# Designing a minibinder against a TipAS antibiotic-recognition domain-containing protein

The target, a TipAS antibiotic-recognition domain-containing protein from Bacillota: MDFKAFDTRKIDEYRKQAKEQWGQTPAWKEYEEKSKGRTKEDEKQLGNDIMQLFVEFGAMKEMDPASEEVQKQVAKLQQLITDTCYICTNEILFGLGQMYAAGGDFTTNIDAVGGEGTAVFSAEAIKIYCGK

The starting binder: MKKYYNLLKKLFGGSSSERFEKAAEFIDDFLETVMKDSDPDNFYEIMKKVILLLAVLVEIAKEQ

Every structure and outcome here is a computational prediction, not a laboratory measurement.

## The first and third helices

The opening candidate combines L11R, F43Y and I60F. In the starting binder, L11 rests on target F94 and Q98, F43 sits among target M51, F106, N109 and I110, and I60 grazes target W22. Do these substitutions make the association less stable?

Yes, it is predicted to be far less stable, so the starting design remains the incumbent. F60 packs against target W22 and T25, but R11 keeps only F94 and Y43 only M51. Adding polarity at two hydrophobic contacts may be costly, though no single substitution can be blamed.

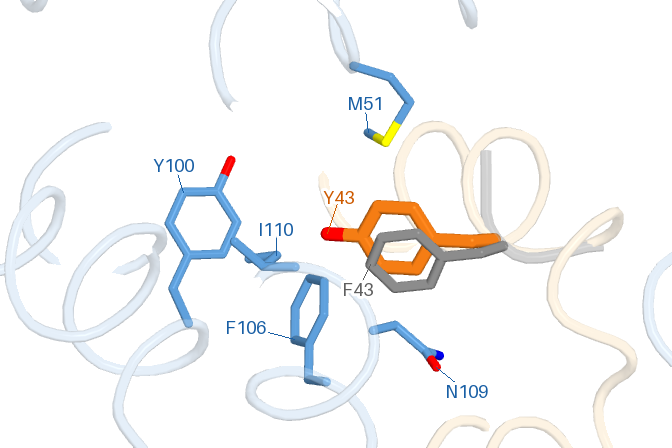
F43Y, with the old side chain in gray, the new in orange, and target M51, Y100, F106, N109 and I110 in blue. Throughout, dashed lines are the polar contacts of just the one model drawn; the discussion ignores those that don't recur across predictions.

Binder F12 lies against target E91 and G95. How would you describe the impact of F12Y on binding?

Positive, according to the prediction, and Y12 is carried forward. Tyrosine keeps both contacts and adds hydrogen bonds to the backbone of the same residues. Its hydroxyl probably anchors a ring that already fits.

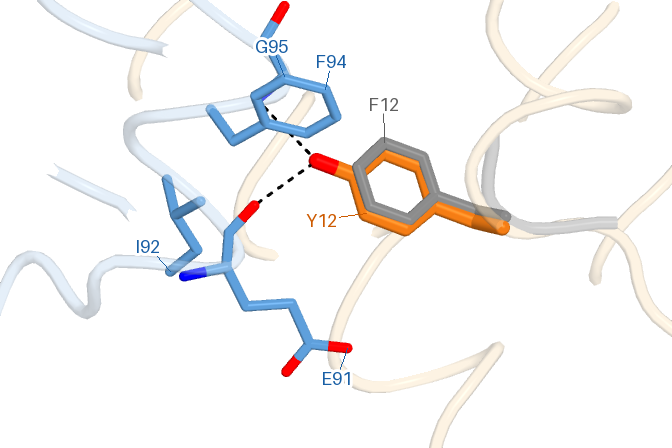
F12Y beside target E91, I92, F94 and G95.

Y12M replaces that hydrogen-bonded ring with a flexible thioether chain. Is binding diminished?

Yes, predicted binding is diminished, and Y12 stays. Methionine makes no lasting contact with the target, suggesting that the site depends on the ring's shape, its hydroxyl or both.

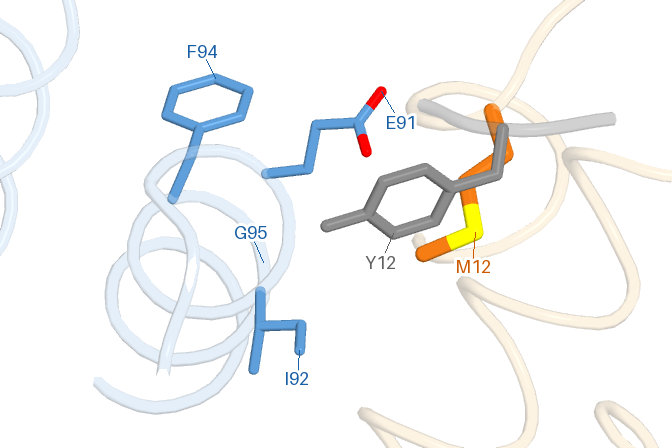
Y12M beside target E91, I92, F94 and G95.

On the binder's third helix, little A55 touches target Y86. Would A55M be preferred over the incumbent?

No, the incumbent is predicted to bind better. M55 reaches target Y31 and I92 as well as Y86, but binder Y12, M47 and L54 lose packing against target G95, I50 and M99, respectively. The extra bulk may push the surrounding surfaces apart.

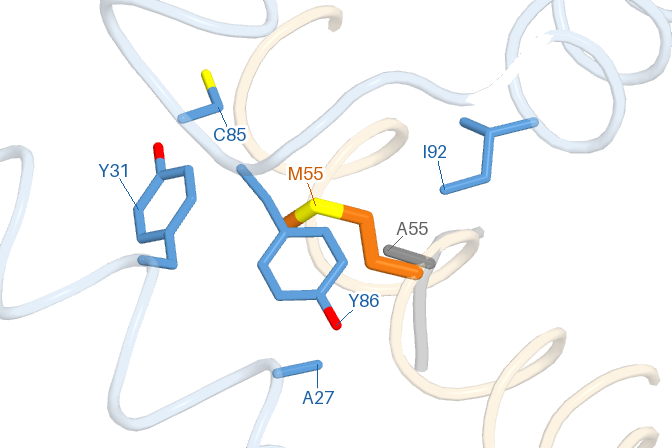
A55M among target A27, Y31, C85, Y86 and I92.

Binder K62 forms a salt bridge with target E91. Does K62R destabilize the association?

No, computed stability is about the same, and K62 stays. Arginine makes the same bridge, so either positive side chain seems to serve.

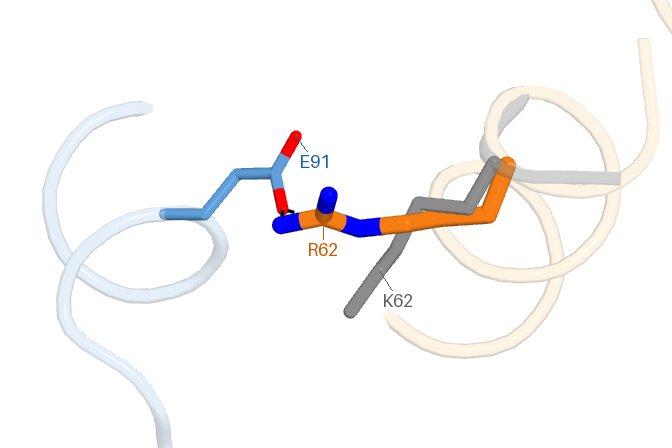
K62R opposite target E91.

Binder E59 lies against target P26 and A27 and hydrogen-bonds to the A27 backbone. What impact would you expect from E59I?

A negative one, in the prediction, so E59 is retained. Isoleucine touches only A27, and its side chain cannot accept a hydrogen bond. Losing that polar anchor probably explains the decline.

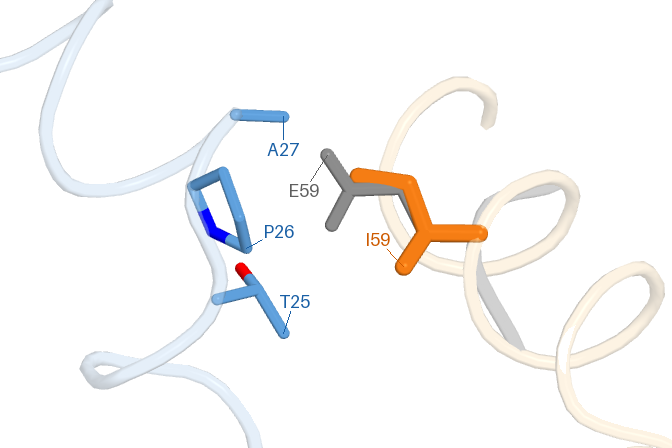
E59I near target T25, P26 and A27.

Binder L54 nestles among target I92, G95, L96 and M99. Does L54I diminish binding?

No, modelled binding is essentially unchanged, and the incumbent stands. I54 keeps only L96 and M99, while binder F43 and M47 gain contact with target M51 and binder S38 hydrogen-bonds to target N109. These gains may offset the packing lost when the side chain branches closer to the backbone.

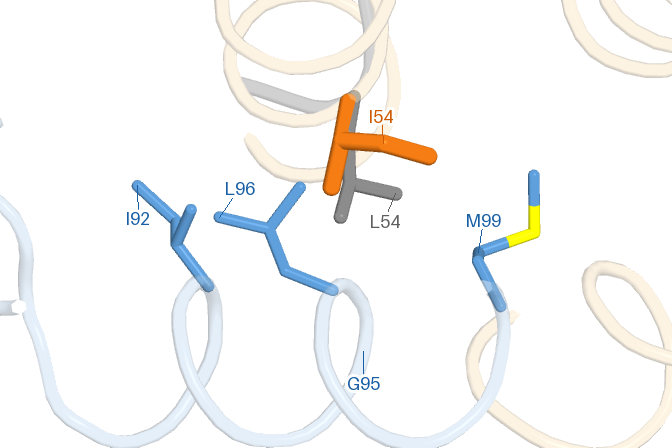
L54I among target I92, G95, L96 and M99.

## The second helix and its neighbors

Binder F26 fits against target Y14, Q17, A18 and W22. Would F26Y engage the target better than the incumbent?

No, the prediction favors keeping F26. Tyrosine adds a hydrogen bond to the backbone of target Y14 but loses contact with Q17. The new bond may not repay the cost of stripping water from the hydroxyl and making room for it.

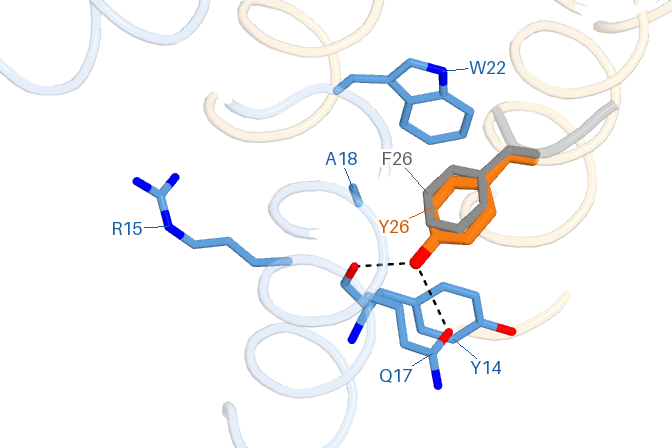
F26Y against target Y14, R15, Q17, A18 and W22.

Binder D37 only brushes target D7. Does D37M make the complex less stable?

No, predicted stability hardly moves, and D37 remains. M37 and binder T33 both gain contact with target K10, but packing against a flexible lysine probably adds little.

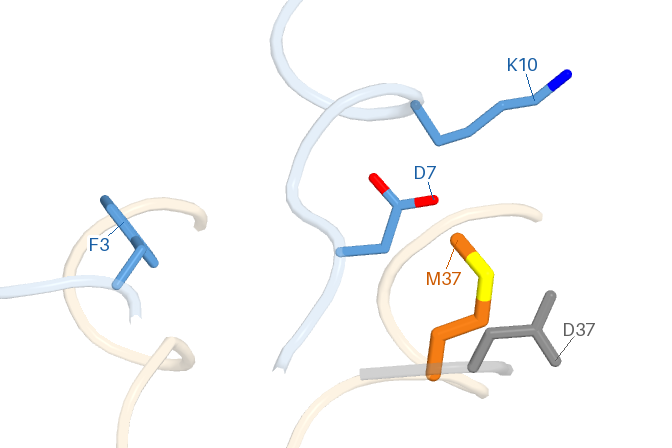
D37M near target F3, D7 and K10.

On the binder's first helix, L7 contacts target Q98 and M99. How does L7M affect binding?

The computed effect is negative, so L7 stays. Methionine keeps both partners and adds target A102. Despite other new contacts, binder Y4 loses target M99 and binder M47 loses target I50. Branched leucine may support the surrounding fit better than a longer, floppier chain.

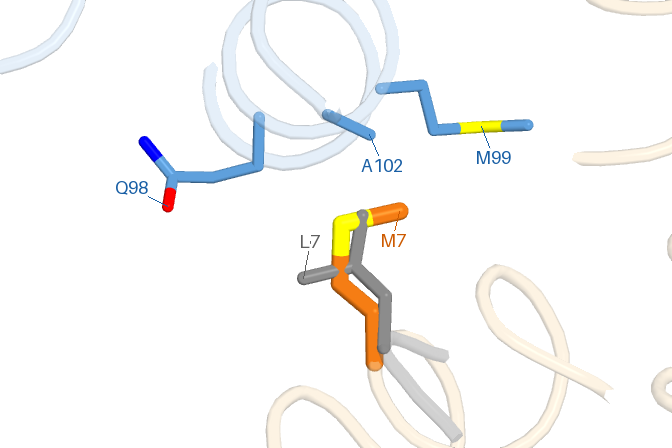
L7M beside target Q98, M99 and A102.

Binder M35 leans on target D105 and F106. Is binding weaker with M35N?

Yes, it is predicted to weaken, and the candidate is set aside. Asparagine keeps D105 but loses F106, as does binder Y4. A short polar amide is probably a poor partner for that aromatic ring.

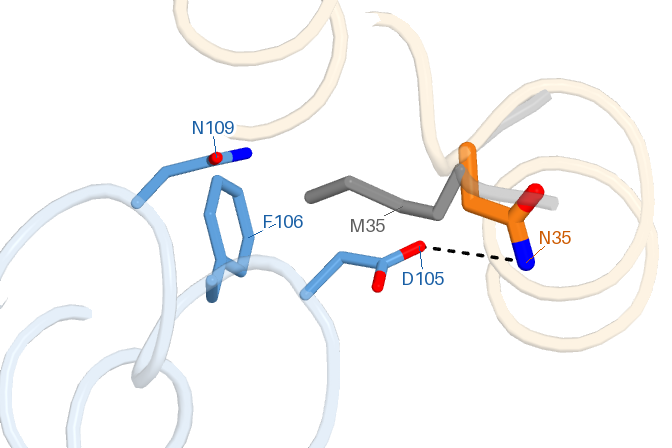
M35N near target D105, F106 and N109.

Binder F30 presses against target Y14. Would F30M be preferred over the incumbent?

No, neither is predicted to bind better, so F30 remains. Methionine also contacts Y14, suggesting that hydrophobic bulk suffices here without a ring.

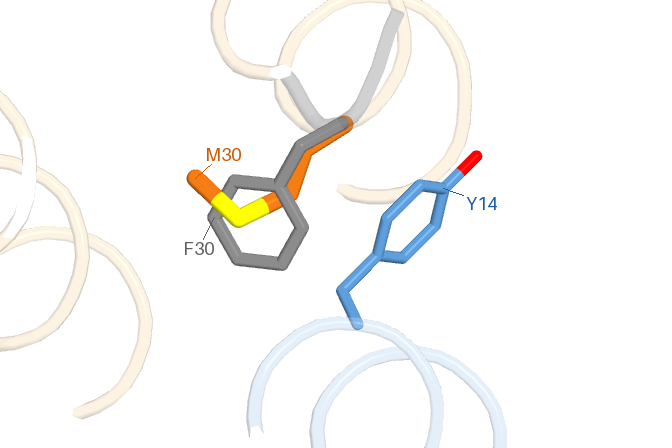
F30M against target Y14.

Binder K22 makes only glancing contact with target Q21 and W22. Does reversing its charge with K22E make the association less stable?

Yes, modelled stability falls, and K22 is kept. Glutamate skims the same residues, so the contacts do not explain the result.

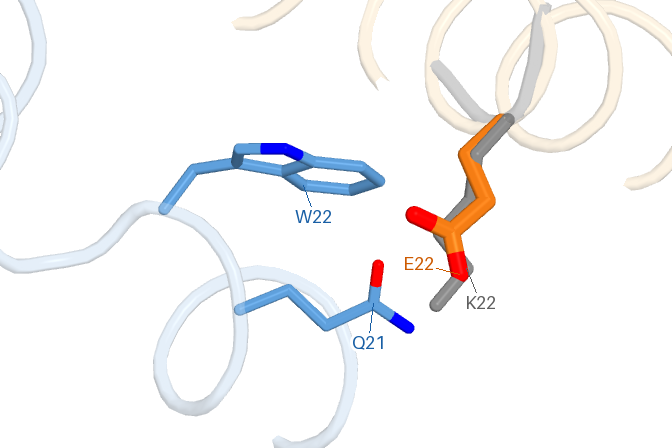
K22E near target Q21 and W22.

## Charged positions around the core

Binder K48 forms a salt bridge with target E43 and touches L46. How would you judge the impact of K48I?

It is predicted to be positive, and I48 joins Y12 in the incumbent. Isoleucine gives up the bridge but packs against target Y31, E43 and L46. Elsewhere, binder D37 gains a salt bridge with target K10, and binder F43 and Y44 gain packing. A snug nonpolar fit may be worth more here than the original charge pair.

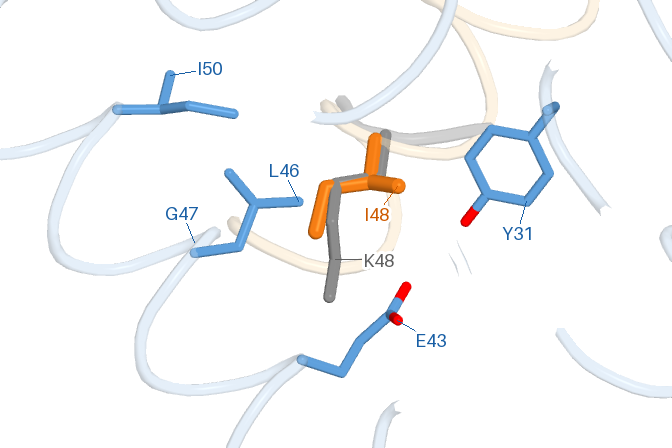
K48I among target Y31, E43, L46, G47 and I50.

The next candidate combines R19S, M35F and K49F. Binder R19 grazes target W22 and T25, and M35 rests on target D105 and F106. Binder K49 touches target I11 and R15 and bridges to E43, with its positive charge close to that of R15. Is binding diminished?

No, predicted binding is enhanced, and all three substitutions are carried forward. S19 has no persistent contact, F35 keeps methionine's partners, and F49 lies against target Y14, R15 and A18. Binder L31 also gains target F106, and binder E45 bridges to target R9. Relieving charge repulsion and adding aromatic packing may both help, but the individual contributions cannot be separated.

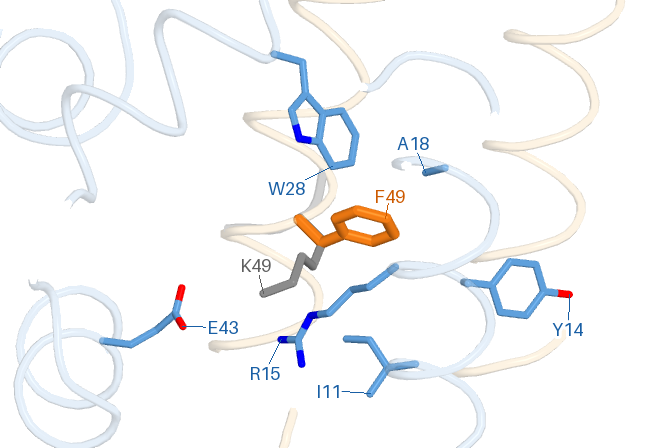
K49F among target I11, Y14, R15, A18, W28 and E43.

Binder K62 still pairs with target E91. Would the uncharged K62N be preferred?

No, the two are expected to bind about equally, and K62 stays. Asparagine hydrogen-bonds to E91, while binder Y12 loses its packing there. A neutral polar partner seems able to replace the salt bridge.

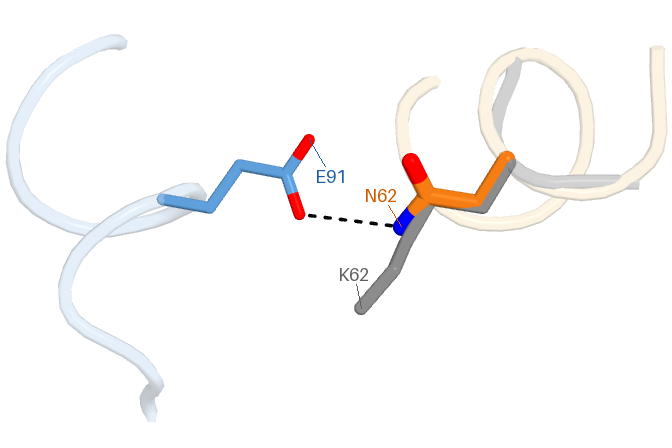
K62N opposite target E91.

Binder S19 has no regular partner on the target. Does S19E destabilize the association?

No, computed stability is about the same, and S19 remains. Glutamate hydrogen-bonds to target W22, and binder I60 settles against that ring. Competition from water may limit the value of a bond at this peripheral position.

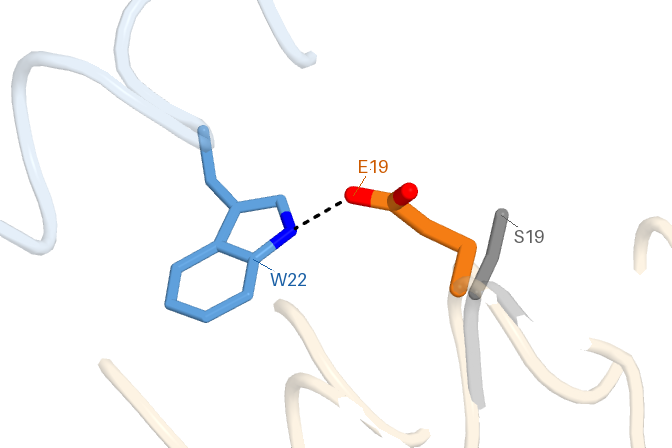
S19E beside target W22.

## The whole interface

The best design carries F12Y, R19S, M35F, K48I and K49F, and is predicted to bind far better than the start, with a confidently modelled interface.

Its sequence: MKKYYNLLKKLYGGSSSESFEKAAEFIDDFLETVFKDSDPDNFYEIMIFVILLLAVLVEIAKEQ

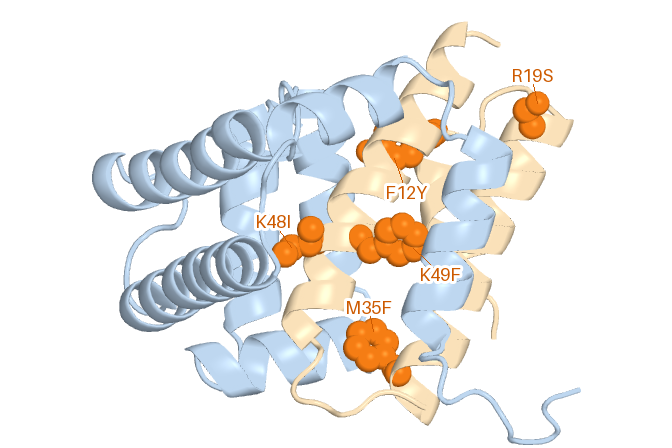
The final complex, with the target in pale blue, the binder in pale orange and the substituted side chains as orange spheres.

What does this target want from a binder? The predictions favor a broad hydrophobic face. On the binder's third helix, F43, M47, V50, I51 and L54 cover a surface that includes target M51, Y86, L96, M99 and F106. On the first, L7 and L11 cover target F94, Q98 and M99, and on the second, F26 meets target Y14 and W22. Isoleucine is favored over lysine at binder position 48, while F35 and F49 are supported only as a group with S19.

The favored polar anchors are binder Y12 and E59, both bonded to the target backbone. There is more freedom at binder position 30, which accepts phenylalanine or methionine, at 54, which accepts leucine or isoleucine, and at 62, where lysine, arginine and asparagine all engage target E91.

The predictions argue against methionine at binder positions 7 and 12, extra bulk at 55, a hydroxyl on F26, a short polar residue at 35, a nonpolar one at 59 and a negative charge at 22. They strongly disfavor L11R, F43Y and I60F together. An added contact is not enough in itself, so judge each substitution by what happens to the fit around it.